Researcher: The target is the YxjI protein from Ligilactobacillus: MKMRSLYINYETLRRNDSALIVRNCNHQVQYLVNGQWGNQLGKITVNSLYGDELLAINQLTAGKIQRFEITCDHHQISTFRRILNNYDHPLYLKKMHWLIWGNQRQLKYRAFELYRPVMKTQITTTVPKLLEIKVNHQADESIVCGIIALLNYWALLDEQLLNPDLTKLFQQHNQNELA

The starting minibinder is: MSSAEVLEEYRENPDGDLDDLIEAIAEELWDNPESTLADEAVRSYPKDGDIAREYVRVAREFLREA

The predicted pose of the binder on its target:
């Protein structure tokens, strides 16, 4: 089966202040990806154009080892974990047996199910820049989109830790003190 | 528990879950691509060792490409 390409506007990814709109090569909207991050455990949803929730990724624990689940129709289809302070750390989706690796700065990821490629991503050289997401099977697209949104959030957070903006650090400090 | 500690447990007591083994392999090879702990744990793992062995090979190939 031929890989299908999906696209997200790169500036929208970098701003991370609204839902991500995932489009096909004909510019038609395929998915909407929403994330919630803050003082509470995070959640990502992937919805169809008509609002049906196709997938959710829920953060289950906080701390240095963060655990997550992926649900479809309220059934857990996978779990995985992230260990903080390990940049570009590989991701392993249990039950599904997906291994995901990549480069956070380039948003260049690949995923494999045992021996088989599942997806790969890259930033395009076009204007405007897009994140290109190639997925082998249409049934996996919503899962891939949710995971990519999560990896993007982690990349943005890690970028702030590696190259902190002094203004952002002061703003974050003041907000925590007021809260 | 570190990935190395998990892999040592699989070498000594290879009764664990395959998903936990593969997770530890991925984490260990990320930190130490030349680690023999991954190879040793896979060698000791009964039954589905071929699957785990292939993950070691694929992970190393991917890391070398990055």

Modeller: All structures and effects discussed here come from computation, not from experiment.

Researcher: The first round is E54R. In which direction does predicted binding move, if any?

Modeller: It stays about level. Position 54, on the binder's fourth helix, packs against the target's loop residue Y115 as either glutamate or arginine. Reversing the charge matters little, which suggests that the contact relies on the side chain's carbon stem. The starting design remains the template.

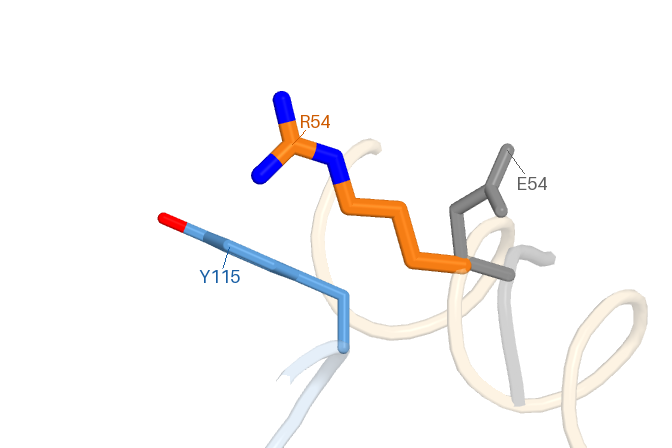
E54R beside the target's Y115, with the old side chain in gray, the new one in orange and target residues in blue. Dashes in these pictures mark polar contacts in a single prediction; only those that persist from model to model count as bonds in the text.

Researcher: Would you expect A59L to bind less well than the template?

Modeller: No, comparable binding is expected. The alanine, also on helix 4, rests against the target's W101. Leucine finds no lasting contact, and the binder's F62 stops packing on the target's R110. The larger side chain offers no advantage and is not kept.

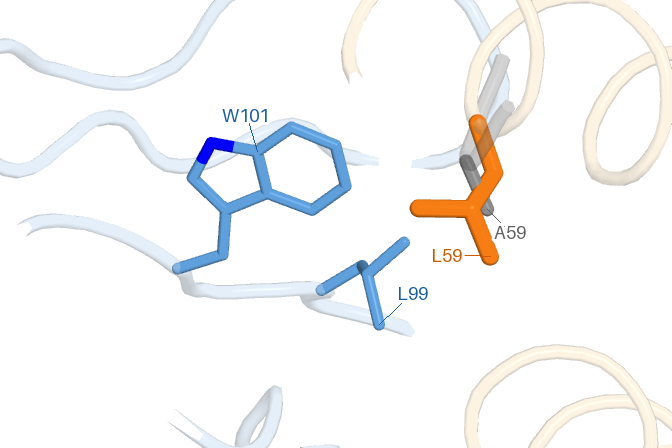
A59L with the target's L99 and W101.

Researcher: What does D20Y do to predicted binding strength?

Modeller: It decreases. D20, on the binder's second helix, forms a salt bridge with the target's K94. With tyrosine there is no reliable bound arrangement to inspect, so either the missing charge or the added bulk could be responsible.

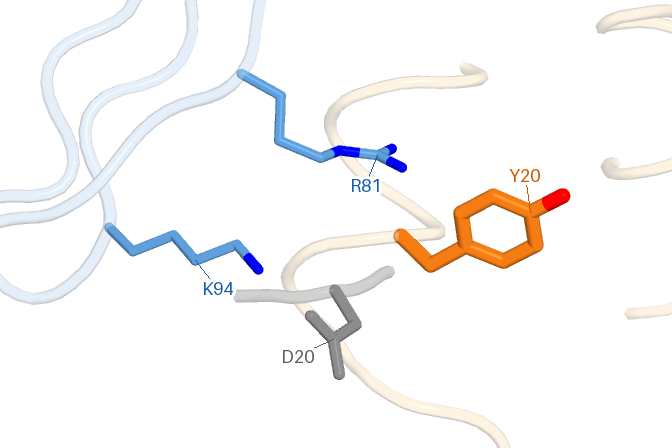
D20Y with the target's R81 and K94.

Researcher: Is D19Q enhancing, neutral or detrimental for modelled affinity?

Modeller: Detrimental. On helix 2, D19 hydrogen-bonds to the target's Y92, H97 and the backbone of K95, while packing against Y92 and K94. The glutamine variant cannot be placed with confidence. Glutamine can form hydrogen bonds too, but it is longer and uncharged, and probably fits that network poorly.

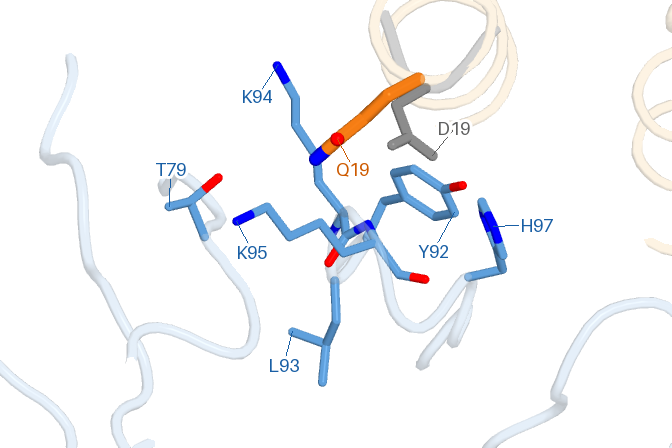
D19Q laid onto the template's pose, with target residues including Y92, K94, K95 and H97.

Researcher: And which way does predicted binding go with D19V?

Modeller: Down, again with no dependable picture of the complex. Valine is compact, but its side chain cannot make aspartate's hydrogen bonds. Together, these edits suggest that the site needs both short reach and a carboxylate. D19 stays.

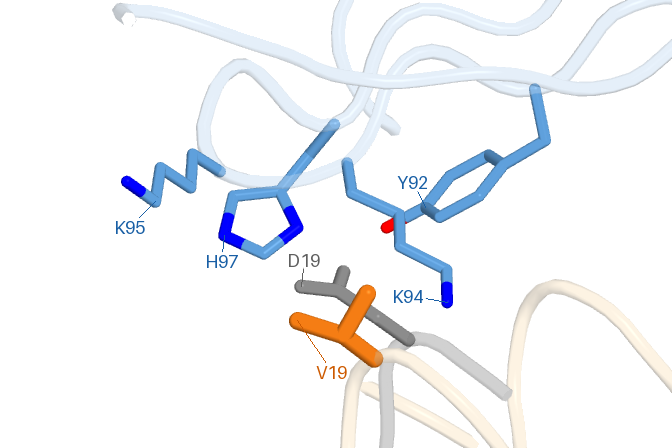
D19V with the target's Y92, K94, K95 and H97.

Researcher: Would you anticipate weaker binding from E54M?

Modeller: No, the prediction is much like the template's. Methionine keeps the packing on the target's Y115 and also reaches L114. That extra hydrophobic contact brings no clear gain, so the glutamate stays.

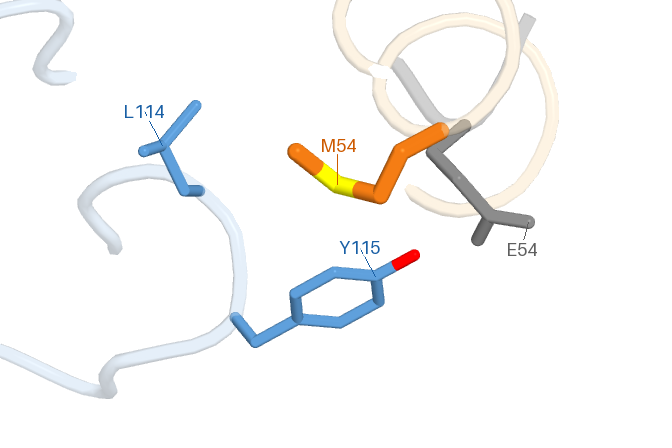
E54M with the target's L114 and Y115.

Researcher: How does D20G affect computed binding strength?

Modeller: It is essentially unaffected, although glycine gives up the salt bridge to the target's K94. Elsewhere, the binder's A26 gains contact with the target's L99, and the binder's E23 stops packing on the target's R81. The bridge appears dispensable, which points to bulk as the trouble with tyrosine. The template is unchanged.

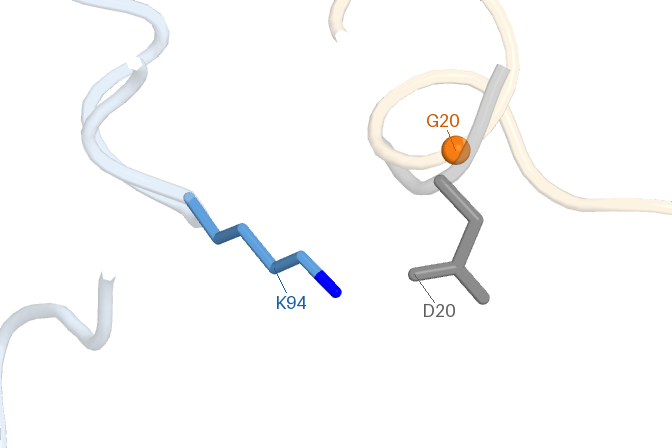
D20G with the target's K94.

Researcher: How would you classify the effect of E23L on predicted affinity?

Modeller: Detrimental. E23, on helix 2, forms salt bridges with the target's R81 and K94 and packs against R81 and Y92. With leucine, the binder's placement becomes uncertain. A hydrophobic side chain cannot pair with those positive strand residues, which likely explains the drop.

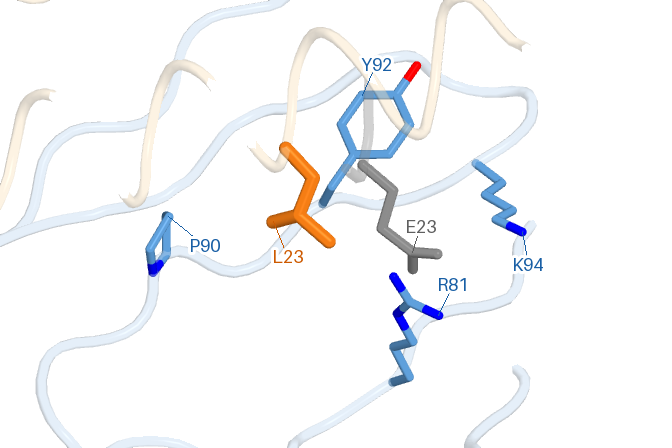
E23L with the target's R81, P90, Y92 and K94.

Researcher: Does E27R move modelled binding up or down?

Modeller: Neither. A turn further along helix 2, E27 bridges to the target's R81 and packs on H89. Arginine loses the bridge but lies against the target's I83, H89 and P90, while the binder's A26 picks up the target's L99. Packing may offset the lost charge pair, or that pair may matter little. E27 stays.

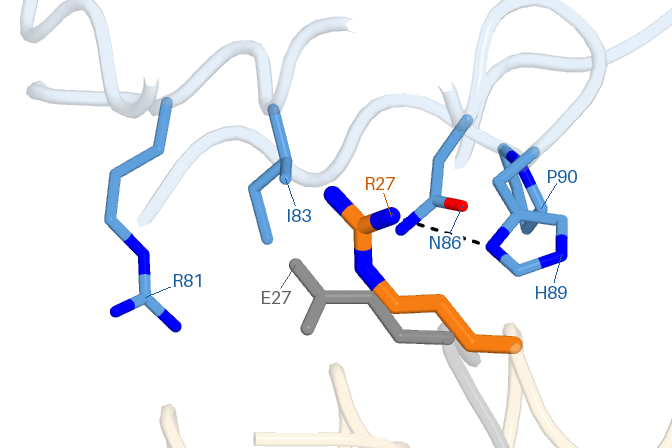
E27R with target residues including R81, I83, H89 and P90.

Researcher: Is D50E expected to bind less well than the template?

Modeller: No, about equally well. This helix 4 position only grazes the target's Y115 with either acid. The longer side chain changes little here and is not adopted.

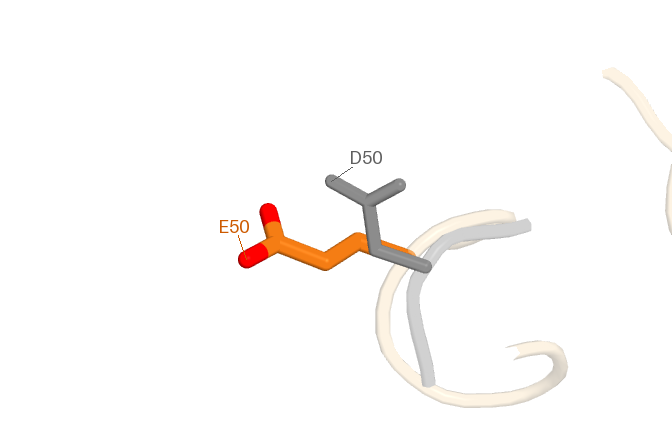
D50E, with no target residue close enough to be drawn.

Researcher: What is the impact of D20W on predicted binding strength?

Modeller: It falls. The aspartate that paired with the target's K94 is gone, and no trustworthy complex emerges. Since glycine is tolerated while tyrosine and tryptophan are not, I infer that large rings are hard to accommodate here.

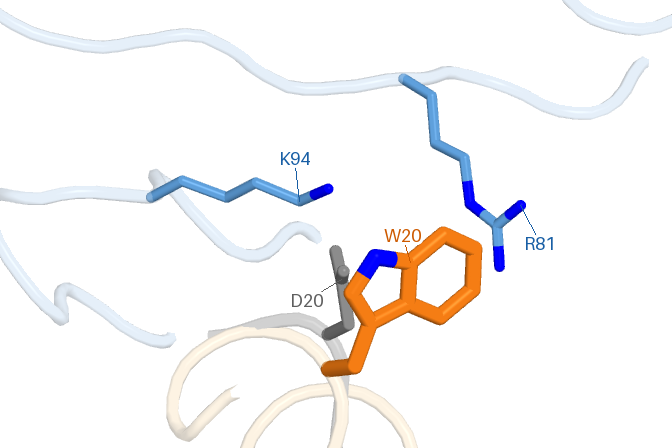
D20W with the target's R81 and K94.

Researcher: For computed affinity, is A26M enhancing, neutral or detrimental?

Modeller: Neutral. On helix 2, alanine touches the target's P90, and methionine adds L99. The binder's F62 trades the target's R110 for L99, and the binder's E65 gains contact with the target's W101. There seems to be room for a longer side chain, but no clear benefit, so alanine stays.

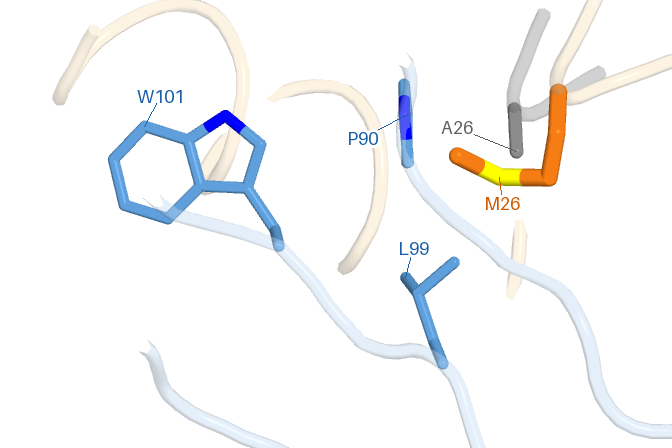
A26M with the target's P90, L99 and W101.

Researcher: Which direction does predicted binding take with W30Y?

Modeller: There is no real shift. The helix 2 tryptophan lies against the target's loop at D88, H89 and P90, and tyrosine covers the same residues. Either aromatic ring seems adequate. The template is still the starting design.

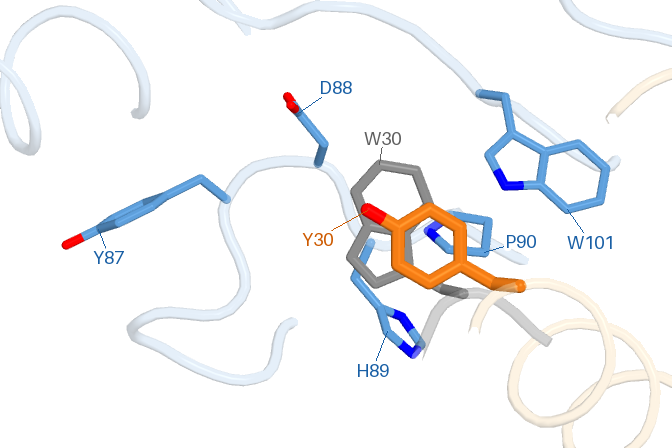
W30Y with target residues including D88, H89 and P90.

Researcher: Would you anticipate weaker binding from I22L?

Modeller: No, far better binding is predicted. Both residues pack on the target's Y92 from helix 2, so the contact changes lie elsewhere. The binder's A26 and F62 gain the target's L99, and the binder's V58 gains the target's Y115. Meanwhile, the binder's E23 stops packing on the target's R81, and the binder's Y55 loses its hydrogen bond to the target's H97 backbone.

Leucine branches further from the backbone and suits helices better, so it may let helices 2 and 4 settle more favorably. The contacts alone don't explain so large a gain, as the L99 ones also appear in neutral rounds. The I22L design becomes the template.

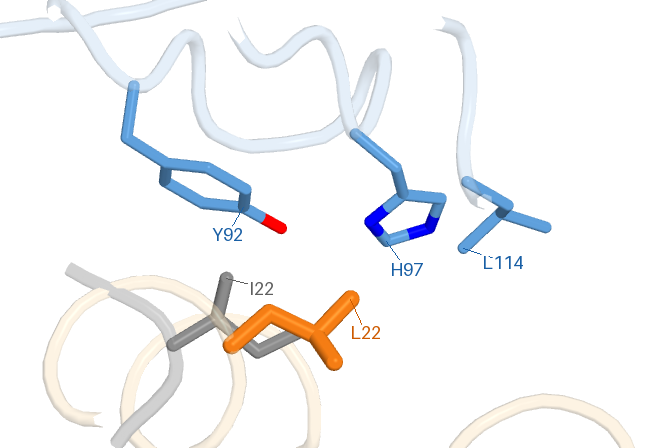
I22L with the target's Y92, H97 and L114.

Researcher: What does A66Q do to that template's modelled binding strength?

Modeller: It increases. At the binder's C-terminus, alanine only brushes the target's W101, whereas glutamine packs against it. The longer side chain plausibly covers more of the ring while keeping a polar tip suited to an exposed chain end. The template now carries I22L+A66Q.

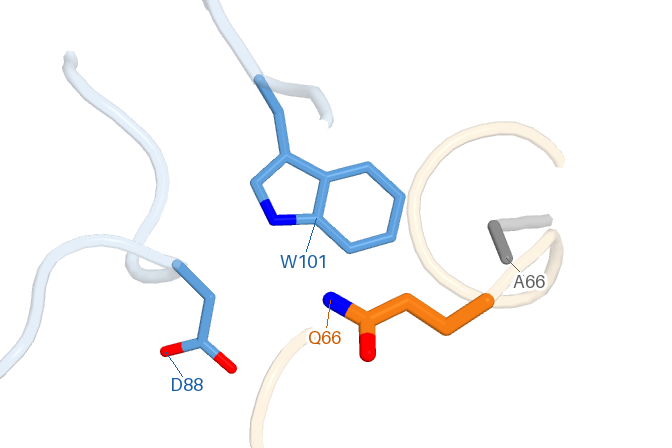
A66Q with the target's D88 and W101.

Researcher: On this template, how would you classify W30Y for predicted affinity?

Modeller: Neutral. Here W30 packs on the target's D88, H89, P90 and W101 and hydrogen-bonds to the D88 backbone. Tyrosine loses both interactions with D88 but keeps the rest, which suggests that the remaining ring packing is enough. Tryptophan stays.

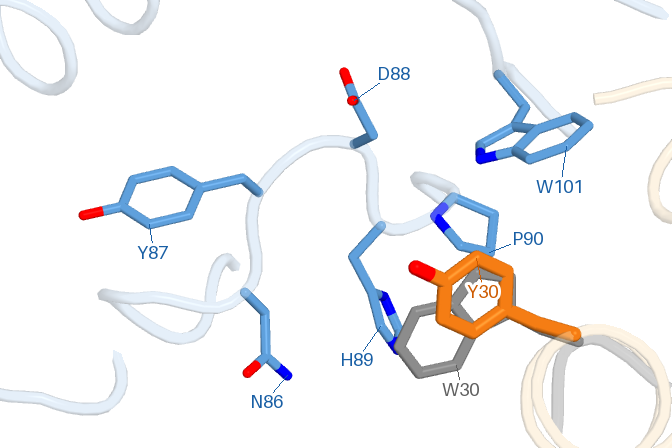
W30Y with target residues including D88, H89, P90 and W101.

Researcher: And does E54R shift this template's computed binding either way?

Modeller: Not appreciably. Arginine keeps glutamate's packing on the target's Y115 and adds a hydrogen bond to it, while the binder's F62 gains contact with the target's I100. Neither addition yields a clear advantage, so the edit is not kept.

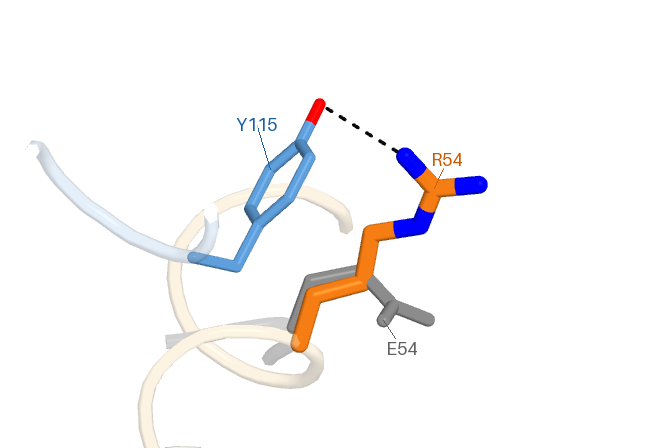
E54R beside the target's Y115.

Researcher: Which design comes out best overall?

Modeller: I22L+A66Q, which has a confidently modelled interface and is predicted to bind far better than the start. Its sequence is: MSSAEVLEEYRENPDGDLDDLLEAIAEELWDNPESTLADEAVRSYPKDGDIAREYVRVAREFLREQ

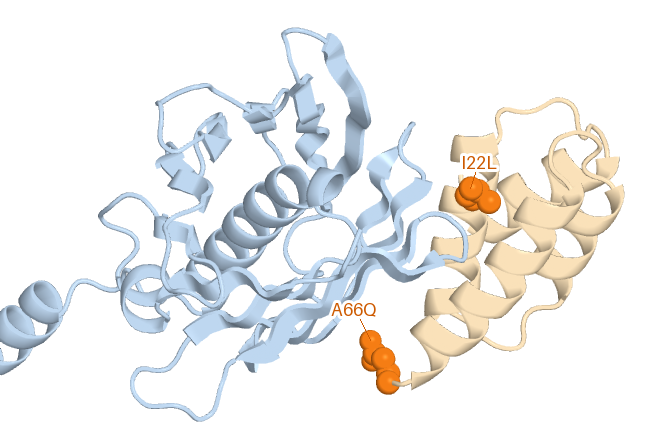
The final complex, with the target in pale blue, the binder in pale orange and the side chains that differ from the start as orange spheres.

Researcher: What does this target want from a binder?

Modeller: On helix 2, the predictions favor aspartate at 19, hydrogen-bonding to the target's Y92, H97 and K95 backbone, and glutamate at 23, pairing with the target's R81 and K94. They favor leucine over isoleucine at 22, against the target's Y92, and accept tryptophan or tyrosine at 30, against the target's H89 and P90.

On helix 4, the binder's I51, Y55, V58, F62 and L63 cover a largely hydrophobic target surface including L99, W101, F112, L114 and Y115, and the binder's E65 pairs with the target's R110. These contacts are modelled but not probed by edits. Just beyond, glutamine is favored over alanine at 66, against the target's W101.

The predictions argue against glutamine or valine at 19, leucine at 23 and bulky aromatics at 20. Binder positions 26, 27, 50, 54 and 59 tolerate the edits tried, but added contacts there do not by themselves improve predicted binding.